# Recognition of an Mrr domain by an antibody Fv

The target was a type IV restriction endonuclease Mrr domain-containing protein from Microbacteriaceae, possibly a single domain of it.

Target sequence: MNADTIVHTLDTAQLTYVTEDDLQAEILTALAEAGVEARREVRLSDDRSRIDLMAGRVGIEVKTDGGWADVIRQLTRYANCAEIDELVLVTTRTRHHHLPAVLGGKPVHLVSLIGGAL

Starting Fv, heavy and light variable domains: VH: EVQLVESGGGLVQPGGSLRLSCAASGYTFSDYFINWVRQAPGKGLEWVGRIFPMNGKTQYSGKFKGRFTISADTSKNTAYLQMNSLRAEDTAVYYCARLDIYGSDALDVWGQGTLVTVSS VL: DIQMTQSPSSLSASVGDRVTITCRSSQSVTDDYGVTLLEWYQQKPGKAPKLLIYKASNLQSGVPSRFSGSGSGTDFTLTISSLQPEDFATYYCFQTLQPPFTFGQGTKVEIK

Folding the sequences together gives this model.
């Protein structure tokens, strides 16, 4: 499993949501329909972090709010965990669009859902 | 079926050493913490330590003062507890247990335990 | 380190009784995401412990619905709504918020 498959799946899915929790559930469903098994609300090995979804060793974080610096700090913390090989940020905010391509030595990918809220 | 099976327990003299094994099956071994928990006869449960087999990182209860070392061999799906400088108070049943970071955040699968007796 | 204190240390009760066991932590066992990392385990003589309750109140698959967990902050409760003969066991609370992970002292439940 790699992040390119996840990004493609989520880019082509018509995700709808009312809340952030709804979006995470929609992502889980879209991935399952593409044959990708994922788990929600995974506590990472640093005994501190909880990532929204994991598919294999790809971590997926969903953001509908929050500042760029806080998101970067959070993703960097996740990247330092051994079970994470790549990260995907799914965002509804344009301020998250200038994401570094690498954090903590691990690739970071973006899925933008601007205008997808219902 | 997820299973953990401990082995290597037995009788040892004070000051001796013993290595316990925890053989895992039915899941991806490297993805889950393995914890060691012990129980002295007639006493409660005591957490000894754990390992994350994916990167080999360990944590320990401070009670053991570096006498116990946890390791894992991912090629054999096995975790180990090396116990050195054993004392009578180390007499216990030793369990290994899986920590499910993907679901319950709890020790969801346990082995049946292996008895270590330290007797002078 | 987080200390876990259980009460009572033992109890005797009749089949059908409601049984309540308490556990107090020396500090919060809730993470920054609002998840309470407090579990209850049942151990029968000569057997390995068995997970009953995780995240303070979630019932593990295969565990009878007469078991329930509750509590918040530092005070937690395991309840057996109608005690059955097979519930003779020792019960432990356990925290998994941060190492070193710690058990309560245990509560032995005897059926009369």
């Amino acid at each position: 499993m790699n992040a390119d498959t996840i990004v493609h799946t989520l880019d082509t899915a018509q995700l709808t949501y009312v809340t952030e929790d709804d979006l995470q559930a929609e992502i889980l469903t879209a991935l399952a329909e593409a044959g990708v098994e994922a788990r929600r609300e995974v506590r990472l090995s640093d005994d501190r972090s909880r990532i929204d979804l994991m598919a294999g060793r790809v971590g997926i974080e969903v953001k509908t709010d929050g500042g760029w610096a806080d998101v970067i700090r959070q993703l960097t913390r996740y990247a330092n965990c051994a079970e994470i090989d790549e990260l995907v940020l799914v965002t509804t905010r344009t301020r998250h669009h200038h994401l570094p391509a690498v954090l903590g030595g691990k690739p970071v990918h973006l899925v933008s859902l601007i205008g997808g809220a219902l | 079926e997820v299973q953990l099976v401990e082995s290597g327990g037995g009788l040892v003299q004070p000051g001796g050493s013993l290595r316990l094994s925890c053989a895992a099956s039915g899941y991806t071994f490297s993805d889950y913490f393995i914890n060691w928990v012990r129980q002295a006869p007639g006493k409660g449960l005591e957490w000894v330590g754990r390992i994350f087999p994916m990167n080999g990182k360990t944590q320990y209860s401070g009670k053991f003062k570096g006498r116990f070392t946890i390791s894992a061999d991912t090629s054999k799906n096995t975790a180990y507890l090396q116990m050195n400088s054993l004392r009578a108070e180390d007499t216990a049943v030793y369990y290994c247990a899986r920590l499910d970071i993907y679901g319950s955040d709890a020790l969801d699968v346990w082995g049946q335990g292996t008895l270590v007796t330290v007797s002078s | 380190d987080i200390q876990m204190t259980q009460s009572p240390s033992s109890l005797s009760a009749s089949v059908g009784d409601r049984v309540t066991i308490t556990c107090r932590s020396s500090q919060s066992v809730t993470d920054d995401y609002g998840v309470t990392l407090l579990e209850w385990y049942q151990q029968k003589p000569g057997k390995a412990p068995k997970l009953l309750i995780y995240k303070a109140s979630n019932l593990q698959s295969g565990v009878p619905s007469r078991f329930s967990g509750s509590g918040s902050g530092t005070d937690f409760t395991l309840t057996i709504s109608s005690l059955q003969p097979e519930d003779f066991a020792t019960y432990y609370c356990f925290q998994t918020l941060q190492p070193p992970f710690t058990f309560g002292q245990g509560t032995k439940v005897e059926i009369k």

The site consisted mostly of loops, with an arginine-rich stretch from Arg39 to Arg50 joined by Arg57, Ala82 and Glu83. Numbering runs sequentially along each chain; binder residues are marked heavy or light, and all others belong to the target.

Every structure and outcome here was computed, and none was tested experimentally. Each candidate was built from and compared with the reference, the best design up to that point.

## 1. Heavy D105W/light F101H

With heavy D105W/light F101H present, the binder's predicted hold tightened. Heavy Asp105 had lain against Arg43 and formed a salt bridge with Arg50. Tryptophan gave up that bridge but kept the Arg43 contact and hydrogen-bonded to its backbone, while light Asp31 switched its salt bridge from Arg50 to Arg43. Heavy Ile101 lost its backbone bond to Arg43, and light His101 made no lasting contact. An indole suits arginine's flat, charged group, which may explain the gain, although neither change was tested alone. This candidate became the reference.

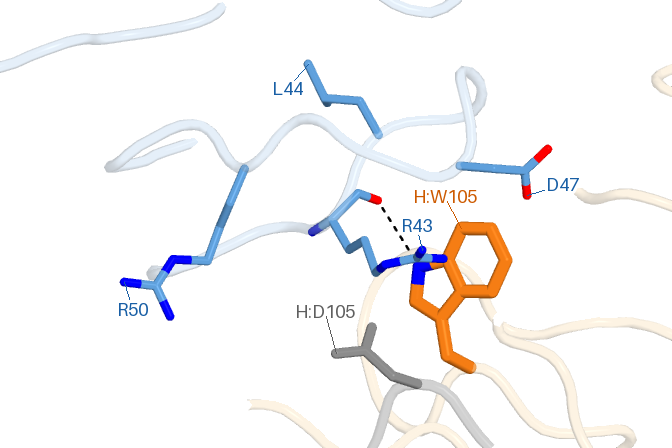
Heavy D105W near Arg43 and Arg50, with the old side chain gray, the new one orange and target residues blue. Here and below, any dashes link polar atoms that lie close in one sampled model; some don't hold up in repeat predictions, and the text doesn't count them.

## 2. Heavy F52W/light L37K

Heavy F52W/light L37K sharply decreased computed affinity, and no reliable binding arrangement emerged. Heavy Phe52 had rested against Ser45, Ala82 and Glu83, and light Leu37 against Arg43. The larger ring may have been crowded, or the lysine repelled by arginine.

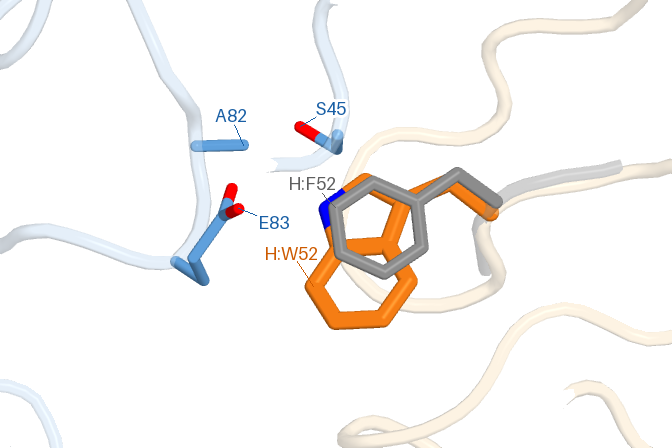
Heavy F52W, overlaid on the earlier pose, with Ser45, Ala82 and Glu83.

## 3. Heavy S30T/I101Y

For heavy S30T/I101Y, predicted binding was lower. Threonine lost the serine's hydrogen bond to Arg57, and heavy Asp31 lost its salt bridge there. Tyrosine settled against Glu83, which isoleucine had only brushed, but this apparently did not compensate.

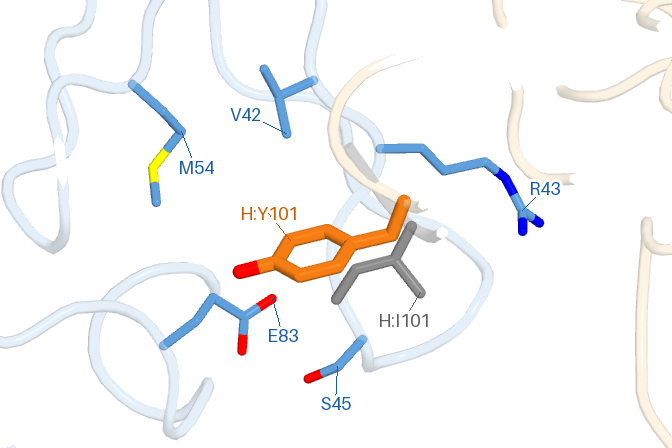
Heavy I101Y with Val42, Arg43 and Glu83.

## 4. Heavy Q59W/Y102L

With heavy Q59W/Y102L, the modelled grip tightened. Tryptophan grazed Ser45 and Asp47, where glutamine had made no consistent contact, and leucine took over tyrosine's place against Arg39. The heavy Ser30 bond to Arg57 disappeared, suggesting that it was dispensable. These contacts did not clearly explain the gain, but both changes entered the reference.

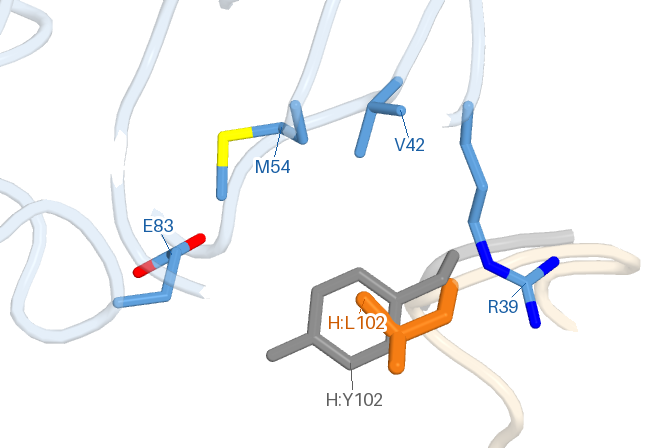
Heavy Y102L with Arg39 and Val42.

## 5. Heavy I101N/W105D

Heavy I101N/W105D roughly matched the reference in predicted affinity and was not retained. Asparagine, like isoleucine, only skimmed Val42 and Arg43. Aspartate lost the bond to the Arg43 backbone but restored the Arg50 salt bridge, and light Asp31 also returned to Arg50. The two ways of engaging these arginines appeared comparable here.

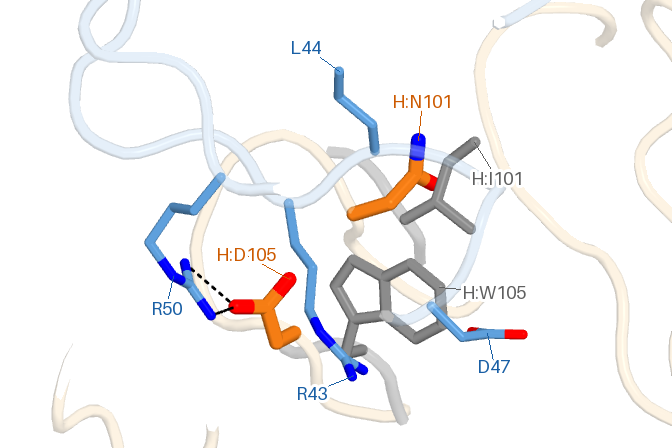
Heavy W105D and I101N, shown with Arg43 and Arg50.

## 6. Heavy F52Y/L102F

For heavy F52Y/L102F, computed binding was lower. Tyrosine kept Ser45 and Glu83 but lost Ala82, perhaps because its hydroxyl suited that small nonpolar residue poorly. Heavy Phe102 reached Val42 as well as Arg39, and heavy Ile101 gained Ser45, so added contacts did not guarantee improvement.

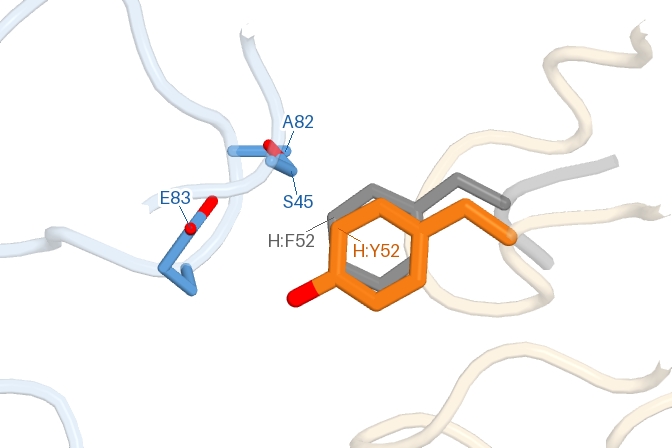
Heavy F52Y with Ser45, Ala82 and Glu83.

## 7. Light L37I/L97I

With light L37I/L97I in place, the predicted hold stayed about level, and the reference stood. Light Ile37 met Arg43 more loosely than leucine had. Light Ile97 preserved the hydrogen bond to Arg43, plausibly because that bond came from the binder's backbone.

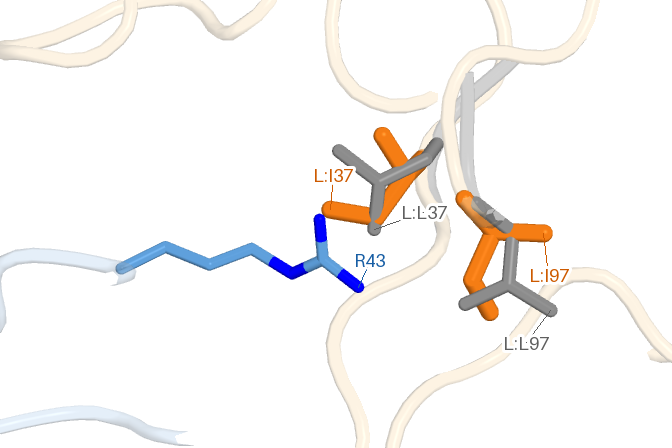
Light L97I and L37I with Arg43.

## 8. Heavy F52S/light Y33W

Heavy F52S/light Y33W greatly decreased expected affinity and left the complex poorly defined. Serine removed the ring that had covered Ser45, Ala82 and Glu83. Light Tyr33 had lain against Ser49 and Arg50 and hydrogen-bonded to the Arg50 backbone, a fit that tryptophan might not reproduce. Either loss could have been responsible.

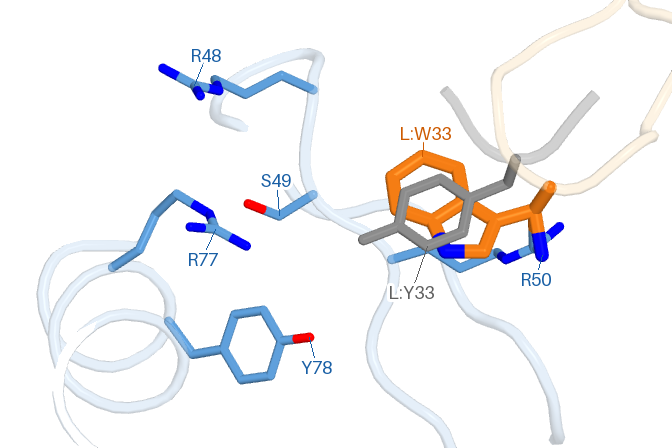
Light Y33W with Ser49, Arg50, Arg77 and Tyr78.

## 9. Heavy F33H/W105D

For heavy F33H/W105D, modelled binding was lower. Histidine kept phenylalanine's contact with Ser45, aspartate again paired with Arg50, and heavy Trp59 gained a hydrogen bond to Asp47. However, Arg43 lost its contacts with light Asp31 and Leu37 and its bond to heavy Trp105. Since candidate 5 had tolerated W105D, suspicion fell on the more polar histidine.

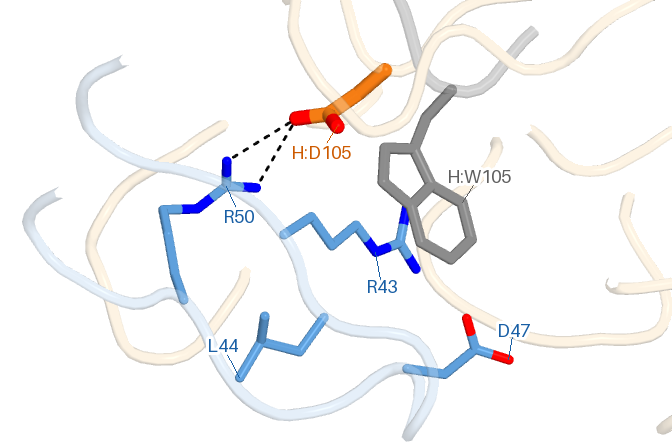
Heavy W105D with Arg43, Asp47 and Arg50.

## 10. Heavy N55D/light L37K

Given heavy N55D/light L37K, the predicted hold loosened greatly. The binder adopted a different pose: heavy residue 55 left Ala82 for an unfavorable approach to Glu33, and light residue 37 left Arg43 for a salt bridge with Glu37. Both new charges may have clashed with the original site, aspartate near Glu83 and lysine near Arg43.

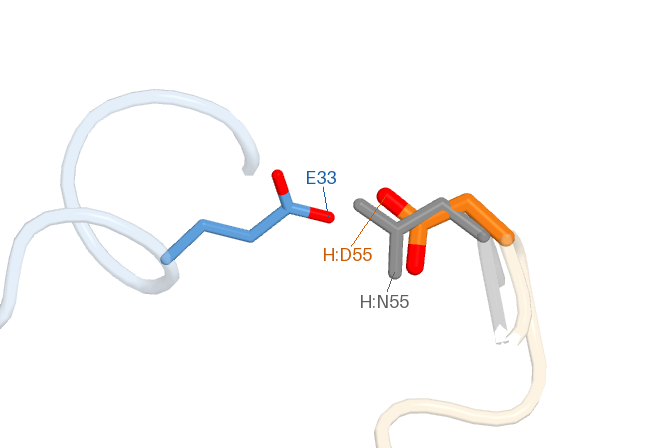
Heavy N55D near Glu33, with the old binder overlaid on the new pose.

## 11. Heavy F33H/I101N

Heavy F33H/I101N decreased computed affinity. Histidine only grazed Ser45, while asparagine remained as peripheral as isoleucine. Heavy Phe52 lost Ala82, and heavy Trp105 lost its bond to the Arg43 backbone. F33H had now accompanied two declines, with partners that were tolerated together, suggesting a preference for phenylalanine.

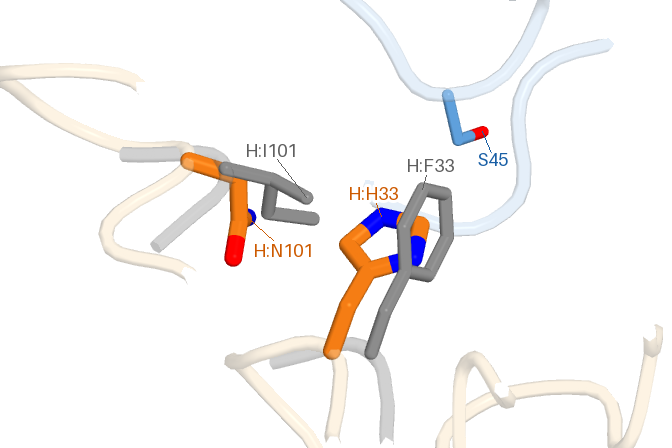
Heavy I101N and F33H, shown with Ser45.

## 12. Heavy W105D/light Y33V

For heavy W105D/light Y33V, predicted binding was far lower, and the binder could not be placed reliably. W105D removed the indole from Arg43 but had been less costly before. The likelier cause was valine, which lacked the ring and hydroxyl that tyrosine had offered Ser49 and Arg50.

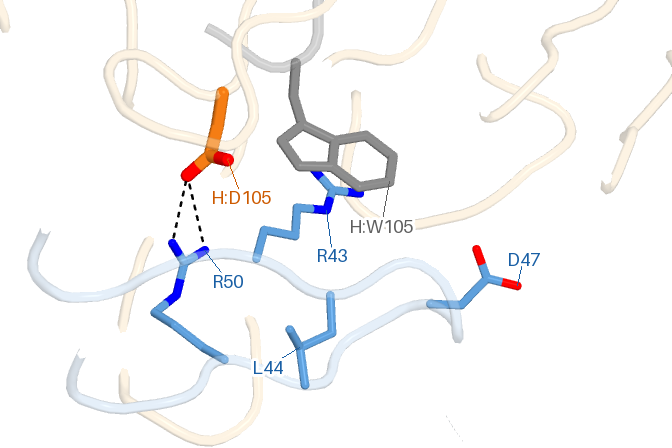
Heavy W105D with Arg43, Leu44, Asp47 and Arg50.

## 13. Heavy N55V/light P99K

With heavy N55V/light P99K, the modelled hold loosened drastically, leaving no dependable pose. Heavy Asn55 had touched Ala82, and light Pro99 had rested against Asp47. Although lysine could in principle pair with Asp47, losing proline's rigidity or asparagine's polar amide may have disturbed the loops.

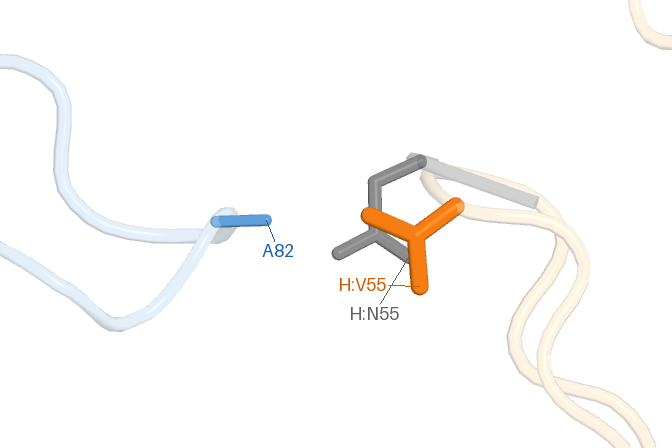
Heavy N55V with Ala82.

## 14. Heavy W105I/light L37G

Heavy W105I/light L37G steeply decreased predicted affinity, and the docking became uncertain. Both original side chains had pressed against Arg43. Isoleucine offered no side-chain hydrogen bond and glycine no side chain, probably leaving that arginine poorly enclosed.

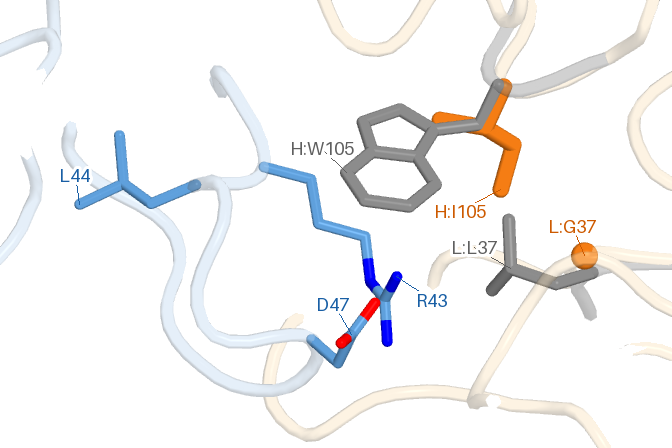
Heavy W105I and light L37G, overlaid on the earlier pose, with Arg43, Leu44 and Asp47.

## 15. Heavy F33G/light P99A

For heavy F33G/light P99A, expected binding was much lower, with no well-defined complex. The changes removed the phenyl ring from Ser45 and the proline ring from Asp47, which plausibly deprived this target loop of two supports at once.

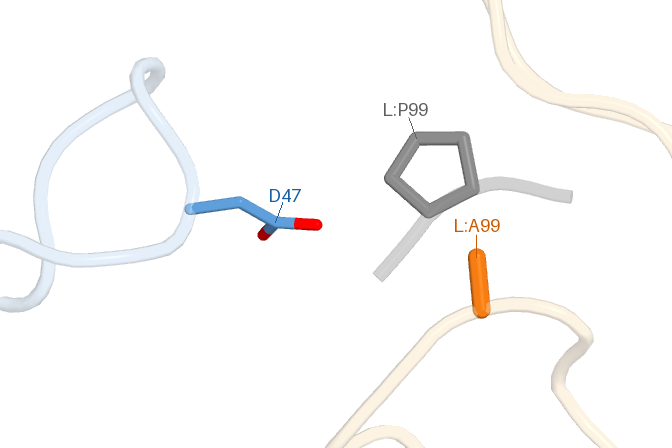
Light P99A with Asp47.

## 16. Heavy M54V/W105R

With heavy M54V/W105R, the predicted hold loosened severely, and no trustworthy arrangement was found. Heavy Met54 had spanned Arg57, Ala82 and Glu83, a reach that valine probably lacked. Arginine replaced the indole with a positive charge likely to be repelled by Arg43 and Arg50.

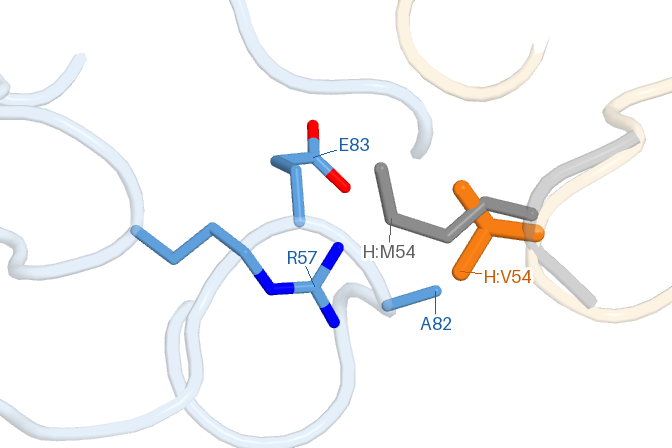
Heavy M54V, overlaid on the earlier pose, with Arg57, Ala82 and Glu83.

## What the target favored

Candidate 4, carrying heavy Q59W/Y102L/D105W and light F101H, was the best overall. Its predicted binding was far better than that of the starting Fv, although the interface was modelled with only moderate confidence.

Final sequence: VH: EVQLVESGGGLVQPGGSLRLSCAASGYTFSDYFINWVRQAPGKGLEWVGRIFPMNGKTWYSGKFKGRFTISADTSKNTAYLQMNSLRAEDTAVYYCARLDILGSWALDVWGQGTLVTVSS VL: DIQMTQSPSSLSASVGDRVTITCRSSQSVTDDYGVTLLEWYQQKPGKAPKLLIYKASNLQSGVPSRFSGSGSGTDFTLTISSLQPEDFATYYCFQTLQPPHTFGQGTKVEIK

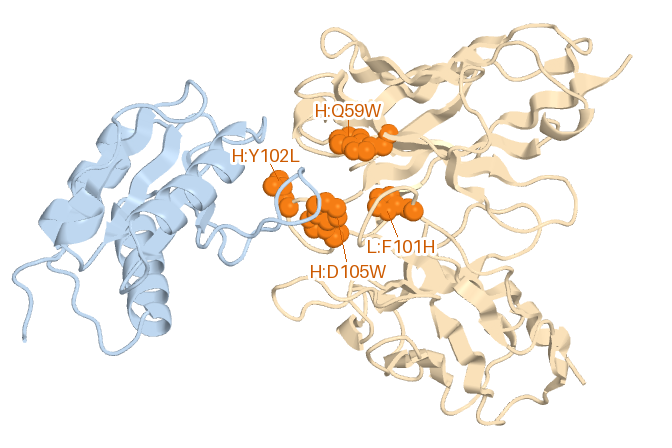
The final complex, with the target pale blue, the binder pale orange and side chains that differ from the start as orange spheres.

The predictions favored enclosing Arg43 with heavy Trp105, acidic light Asp31, an aliphatic side chain at light 37 and the backbone of light 97. Aspartate at heavy 105 was a workable alternative alongside heavy I101N. Elsewhere they favored light Tyr33 against Ser49 and Arg50, and heavy Phe33 and Phe52 over Ser45. Long, flexible heavy Met54 and neutral heavy Asn55 suited the Ala82 patch, while heavy Arg50 and light Pro99 met Asp47, and heavy Leu102 met Arg39.

Because changes came in pairs, individual preferences remained inferences. The predictions argued against positive charge beside Arg43, negative charge near Glu83, replacing heavy Phe52, and stripping away the rings that supported the target's arginine-rich loop.